The target is the ATP-dependent Clp protease adapter protein ClpS from Rhodobacterales.

Target sequence: MSETTVPPKVQTAPETKVRPERPHLYKVILLNDDYTPREFVVTVLMGIFRMTEAEALGVMLTAHRRGACVVAVFTREVAEMKAQQGTEAGQRKGYPLAFTTERED

Starting minibinder sequence: MDEDEEKLLEEFLKFLDDDEREIFKEIAKFLEEHDPDEYEFFAEFIRIFFKRLDRYEKNGGESDEEIRKELRKFFQVIKEELQDMAKEYQ

Computed backbone of the complex, before any changes:
């Protein structure tokens, strides 16, 4: 089920004309890097992805050990928006912080 | 390390049982000698924990079951990582 309220499909109202039977879900994936301060990564995970501090630390540790970690799963548009928000948060501070998306199936 | 950090480290070590504490000490010594970049990662990881534990103690006049639950999750993450690293040595 959606983690948040279903975003209002609204301002472009285009999707009310098309009803896909089942939207595919997309992973948001944090990529590890050696330059972004760890406290900043935790802050982004808590703020944008609504993680607790313990969850954010777990994600950071997994990304450190494996190079990447799934952060959340959303519909395509939400996943792309959240990934862009996280990446832009790092970019505004000059960090190479990167979130990507990948279809779950 | 200042006195506040030493106190917080002692509180962290109390959450570990005897086996876990031994694993922590052995891994820290090994990393300090053989992989200083990884040692620094875990030192920073633990320092973030100290900041969280300090906030918990500052709020300690209140019952905060959600903070305690999150600290236990954090301890579990650390324990699993220590166990994985111990397998790499032996």

All structures and effects on binding described here are computed predictions, not measurements.

## Candidate 1: positions 38 and 84

The binder changes from E to M at position 38 and D to E at position 84, and predicted binding is stronger. On the binder's third helix, E38 hydrogen bonds to the target's H64. M38 gives up that bond but lies against the target's L61, H64 and R65. Position 84 only grazes the target's R65 either way, so methionine's broader nonpolar contact is the likelier cause. This becomes the working design.

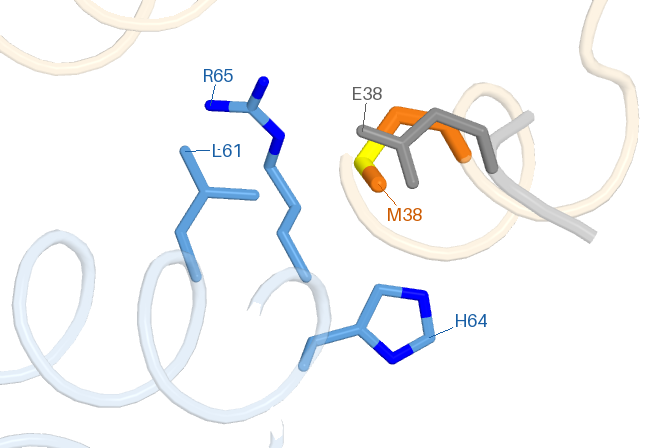
E to M at position 38 near L61, H64 and R65, with the old binder overlaid on the new pose (old side chain gray, new orange, target residues blue). Throughout, dashed lines are the polar contacts of just the one model drawn; the text goes by what most predictions agree on, which may be fewer bonds.

## Candidate 2: positions 45, 52 and 77

The mutations are F to L at position 45, R to A at 52 and V to Y at 77. Together they strengthen predicted binding and are kept. The smaller L45 trades the target's R38, V42 and M60 for L61 while holding L57. A52 still touches the target's E53, without the salt bridge. On the fourth helix, Y77 covers the target's A54, E55 and G58, where valine met A54 and L57. Glycine leaves room for a ring, which may help, though no mutation is tested alone.

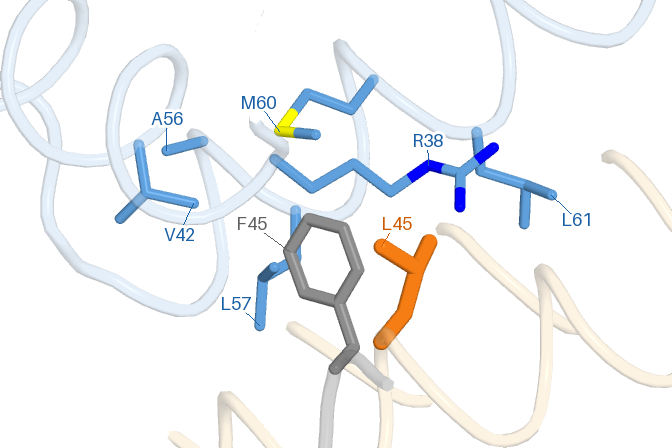
F to L at position 45, with target residues R38, V42, L57, M60 and L61.

## Candidate 3: positions 44, 77, 78 and 88

Changing E to A at position 44, Y to S at 77, I to L at 78 and E to D at 88 weakens predicted binding. A44 cannot form glutamate's salt bridge with the target's R38, and S77 scarcely reaches the surface that tyrosine covered. L78 and D88 preserve the contacts with the target's L61 and R65, making the first two mutations the main suspects. The working design stands.

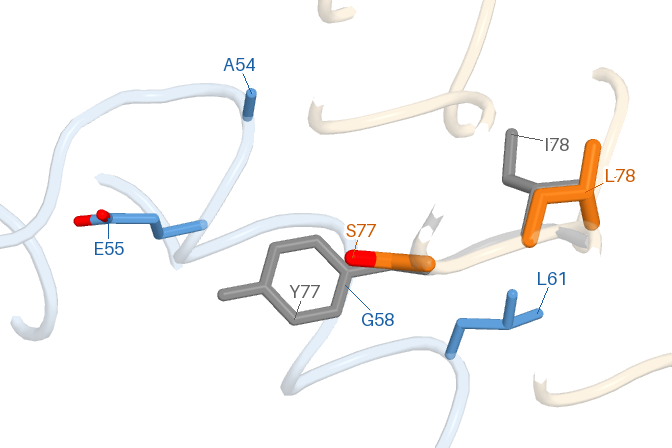
Y to S at position 77 and I to L at 78, beside the target's A54, E55, G58 and L61.

## Candidate 4: positions 23, 56, 73 and 82

Here I becomes L at position 23, Y becomes K at 56, K becomes V at 73 and L becomes Y at 82. Predicted binding is stronger, and all four are carried forward. V73 stays against the target's A54 but loses lysine's salt bridge to E55, while the other mutated positions make little or no contact. The binder's E70, F74 and E81 gain contacts with the target's A54, G58 and R65 respectively, suggesting that the fourth helix sits more snugly.

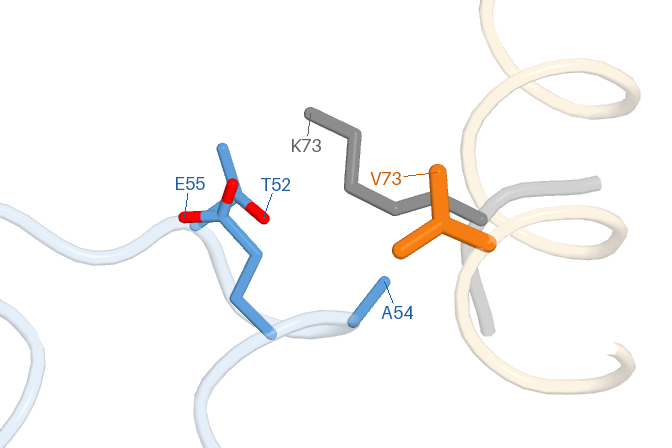
K to V at position 73, near the target's T52, A54 and E55.

## Candidate 5: position 70

A single mutation, E to L at position 70, gives weaker predicted binding and is dropped. E70 hydrogen bonds to the target's T52. Leucine cannot, and leans instead on the target's E53, A54 and L57. The pose shifts, pulling the binder's L45 and I48 off that same L57. The glutamate's bond may help hold the helices in register.

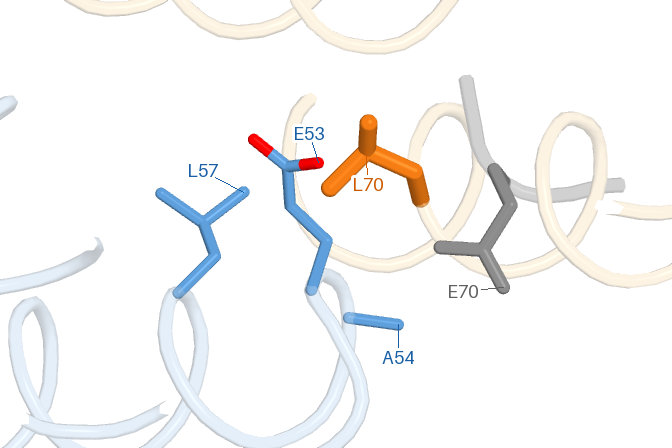
E to L at position 70 near the target's E53, A54 and L57, with the old binder overlaid on the new pose.

## Candidate 6: position 42

With F to L at position 42, predicted binding grows stronger. In the working design F42 has no lasting target contact, and L42 only brushes the target's L61, so the contacts do not explain the gain. The smaller side chain might let its neighbours settle better. L42 joins the working design.

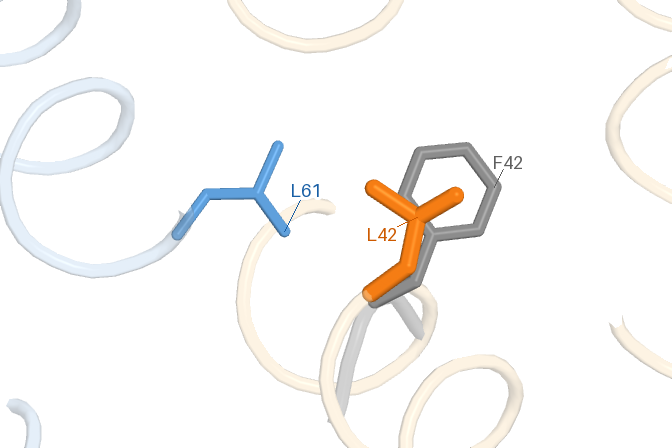
F to L at position 42, beside the target's L61.

## Candidate 7: positions 44, 73, 81 and 84

This candidate takes E to Y at position 44, V to Y at 73, E to H at 81 and E to R at 84. Predicted binding is far weaker, and it is discarded. No reliable pose emerges, so only the old contacts can guide us. The binder's E44 pairs with the target's R38, while its E81 pairs with R65 and R66 and hydrogen bonds to T62. Removing both acids while adding an arginine near this positive patch may be too much at once.

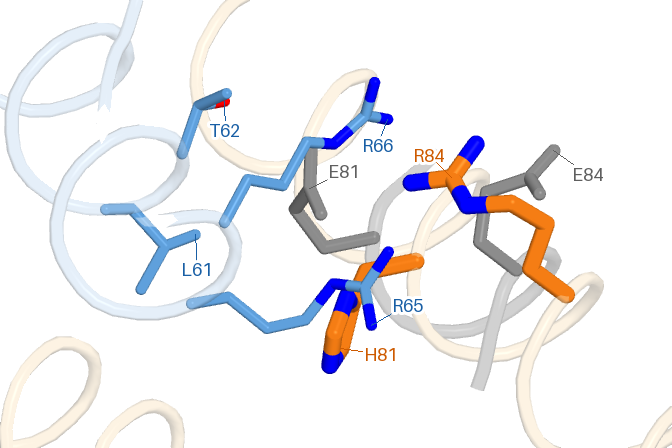
E to H at position 81 and E to R at 84, overlaid on the earlier pose near the target's L61, T62, R65 and R66.

## Candidate 8: positions 37, 41, 45 and 56

The binder goes from D to E at position 37, F to E at 41, L to I at 45 and K to Y at 56. Predicted binding weakens sharply, so none is kept. F41 spans the target's R38, M60, L61 and H64. E41 gains a salt bridge to R38 but abandons the nonpolar M60 and L61, probably a poor exchange. E37 also loses aspartate's hydrogen bond to the target's H64, whereas I45 retains leucine's partners and position 56 remains peripheral.

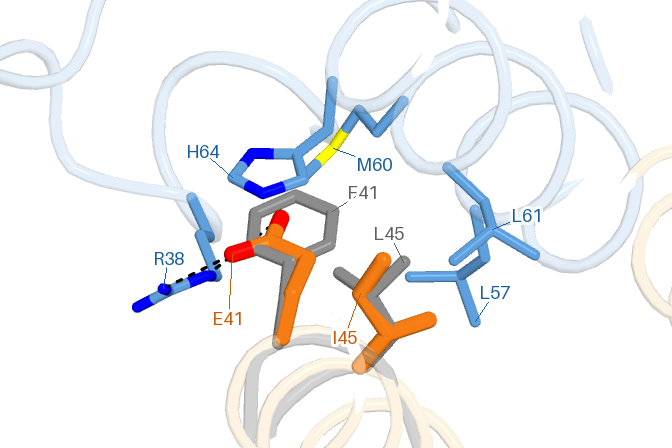
F to E at position 41 and L to I at 45, with the target's R38, L57, M60, L61 and H64.

## Candidate 9: positions 53 and 69

Swapping L to Q at position 53 and K to R at 69 makes predicted binding much weaker. Neither position touches the target steadily, before or after, yet the binder's D37, L45 and I48 lose their contacts with the target's H64, L61 and R38 respectively. One possibility is that the binder's L53 supports its own fold, a job polar glutamine would do poorly. The working design is unchanged.

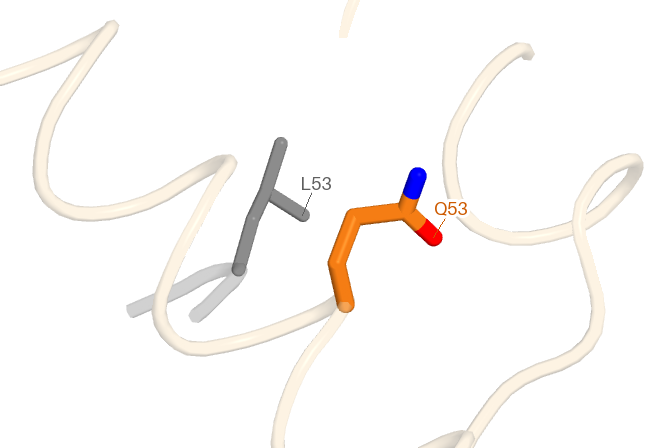
L to Q at position 53, with no target residue close enough to draw.

## Candidate 10: positions 49, 74 and 78

The mutations are F to Y at position 49, F to E at 74 and I to V at 78. The prediction is for far weaker binding, and they are set aside. This variant has no dependable pose. In the working design, F49 touches the target's L57, F74 covers A54, L57 and G58, and I78 meets L61. A charge at 74 would be costly to bury on this nonpolar surface, though the added hydroxyl at 49 and shorter side chain at 78 may contribute.

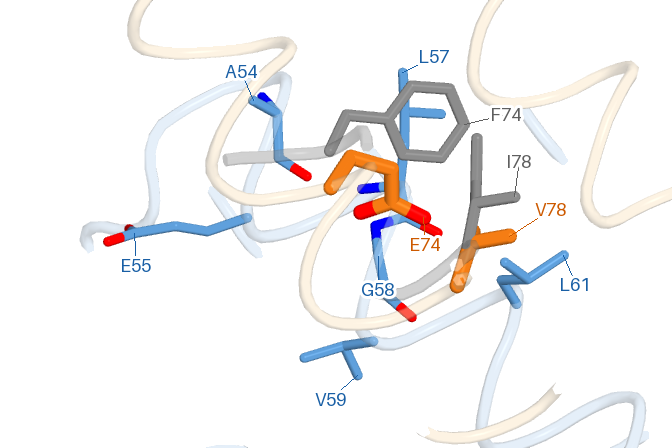
F to E at position 74 and I to V at 78, overlaid on the earlier pose near the target's A54, L57, G58 and L61.

## Candidate 11: positions 41, 74 and 77

Next come F to L at position 41, F to V at 74 and Y to W at 77. Predicted binding is again much weaker. L41 no longer reaches the target's M60, and V74 keeps A54 but loses L57 and G58. W77 extends to the target's T62 and C69, but extra contact at the edge apparently cannot offset thinner packing at the centre. The working design stays.

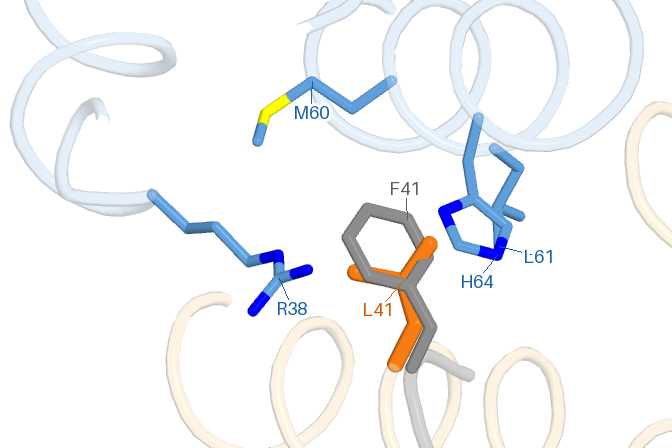
F to L at position 41, with the target's R38, M60, L61 and H64.

## Candidate 12: positions 37, 70 and 85

Changing D to T at position 37, E to T at 70 and M to Q at 85 yields weaker predicted binding, and the set is dropped. The threonines lose the hydrogen bonds to the target's H64 and T52, perhaps for lack of reach. Q85 hydrogen bonds to the target's R65, where methionine simply rested, but the binder's E88 loses its salt bridge to that arginine.

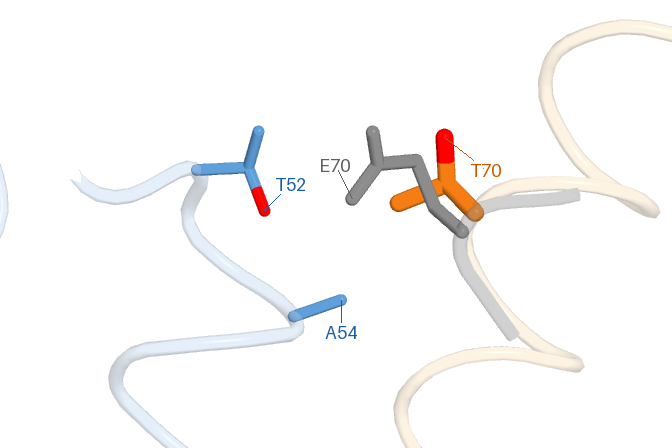
E to T at position 70, near the target's T52 and A54.

## Candidate 13: positions 36 and 79

With P to K at position 36 and K to R at 79, predicted binding is essentially unchanged. Neither position engages the target in either form, which fits the result, although the binder's M38 slips off the target's H64. The mutations are not carried forward.

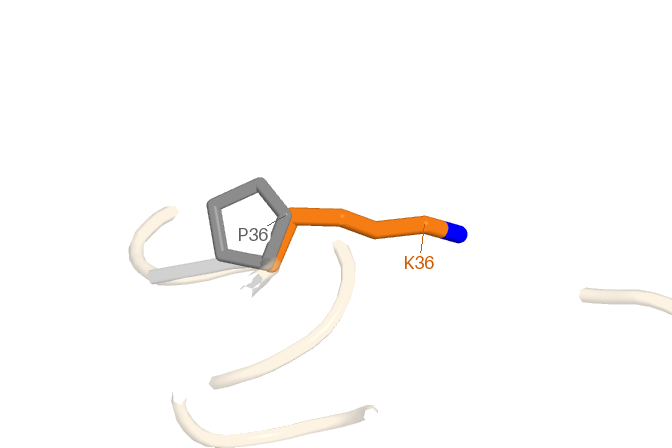
P to K at position 36, with no target residue near enough to show.

## Candidate 14: positions 37, 73 and 74

Here D becomes S at position 37, V becomes W at 73 and F becomes L at 74. Predicted binding is weaker, leaving the working design in place. S37 loses the hydrogen bond to the target's H64, and W73 finds no partners beyond valine's A54 and E55. L74 holds the target's L57 but not A54 or G58, suggesting that leucine cannot cover this flat patch as a ring does.

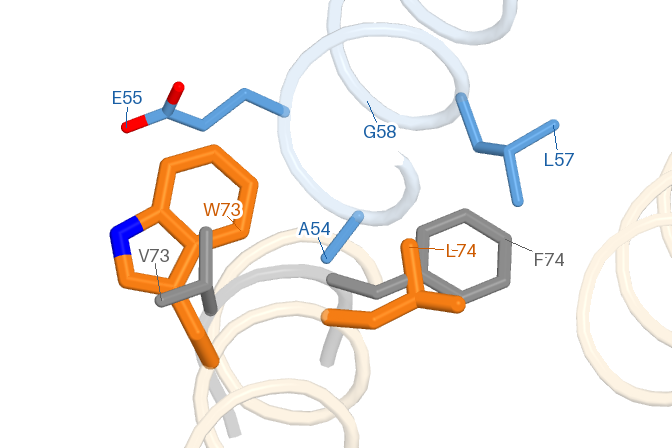
F to L at position 74 and V to W at 73, beside the target's A54, E55, L57 and G58.

## Candidate 15: position 81

On its own, E to F at position 81 weakens predicted binding and is not kept. F81 still lies against the target's L61 and R65, but forfeits the hydrogen bond to T62 and the salt bridges to R65 and R66. Nonpolar contact alone seems insufficient at this polar end of the site.

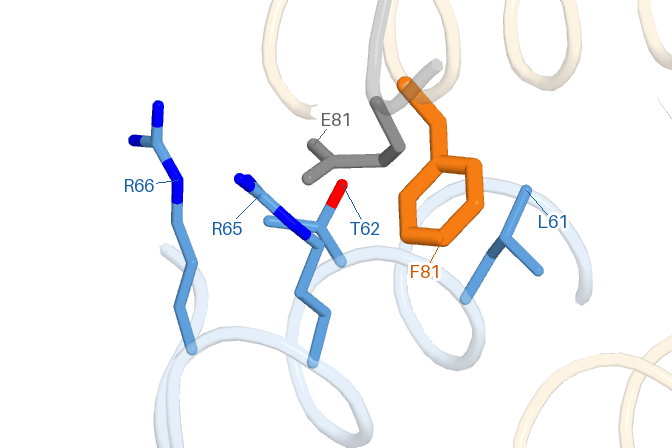
E to F at position 81, with the target's L61, T62, R65 and R66.

## Candidate 16: positions 56, 74 and 77

The binder takes K to A at position 56, F to I at 74 and Y to N at 77. Predicted binding is far weaker, so the working design remains. Position 56 has little contact to lose. I74 retains only the target's A54, and N77 touches G58 but not V59. Losing both rings probably leaves this stretch of target helix poorly covered.

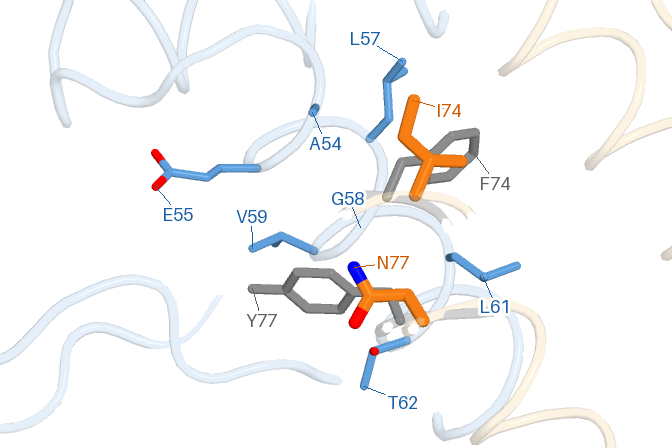
Y to N at position 77 and F to I at 74, near the target's A54, L57, G58 and V59.

## Candidate 17: positions 38, 44 and 77

Changing M to L at position 38, E to Q at 44 and Y to F at 77 leaves predicted binding about level. L38 keeps the target's R65 but not H64, and Q44 replaces the salt bridge to the target's R38 with a hydrogen bond. F77 covers the target's G58 and V59 as tyrosine does, suggesting that the ring matters more than the hydroxyl. None is adopted.

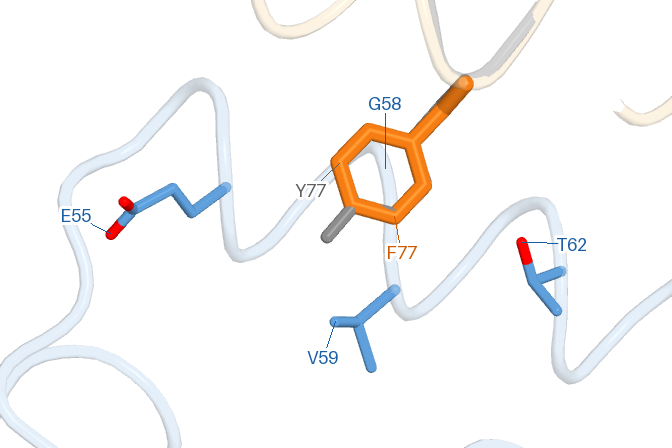
Y to F at position 77, with the target's E55, G58, V59 and T62.

## Candidate 18: positions 44, 48 and 81

The mutations are E to D at position 44, I to M at 48 and E to R at 81. Predicted binding hardly moves, and the working design is retained. D44 still pairs with the target's R38, and M48 adds V42 to isoleucine's partners. R81 loses glutamate's salt bridges and puts a like charge near the target's R66, but keeps the hydrogen bond to T62. That bond, or a new salt bridge from the binder's E84 to R66, may explain why arginine is tolerated here.

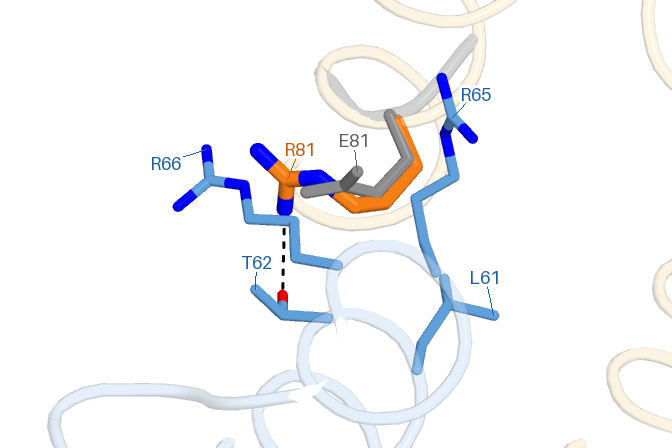
E to R at position 81, with the target's L61, T62, R65 and R66.

## What this target wants

The best design is candidate 6, which carries the mutations of candidates 1, 2 and 4 as well. Its interface is modelled with confidence, and its predicted binding is far stronger than the starting design's.

Final sequence: MDEDEEKLLEEFLKFLDDDERELFKEIAKFLEEHDPDMYEFLAELIRIFFKALDRKEKNGGESDEEIRKELRVFFQYIKEEYQEMAKEYQ

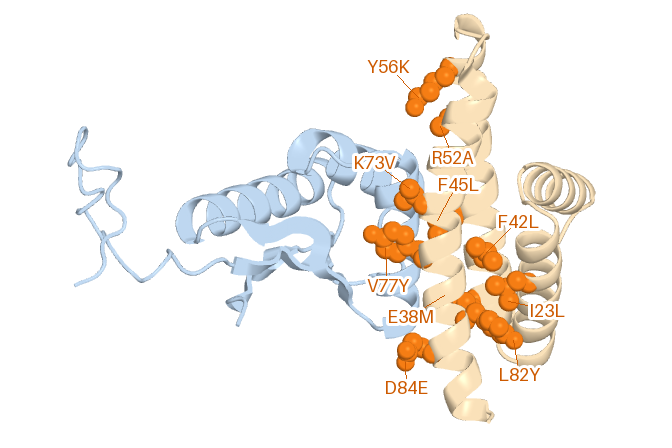
The final complex, with the target pale blue, the binder pale orange and side chains that differ from the start as orange spheres.

The predictions favor a nonpolar centre, built from the binder's third and fourth helices, over the target's A54, L57, G58, M60 and L61. They favor phenylalanine at binder positions 41 and 74 and tyrosine or phenylalanine at 77, supported by L45, I48, F49, V73 and I78. Leucine is preferred to phenylalanine at 42, and methionine or leucine suits 38.

Around that centre, they favor polar partners: the binder's D37 for the target's H64, E70 for T52, an acid or glutamine at 44 for R38, and a long side chain at 81 that can hydrogen bond to T62, with an acid nearby for R65 and R66.

They argue against shrinking or charging the central rings, and against replacing E70 or E81 with nonpolar residues. Disturbing the binder's L53 also looks risky, even though it makes no steady target contact. Many of these preferences come from mutations made together, so the evidence is most direct at positions 42, 70 and 81.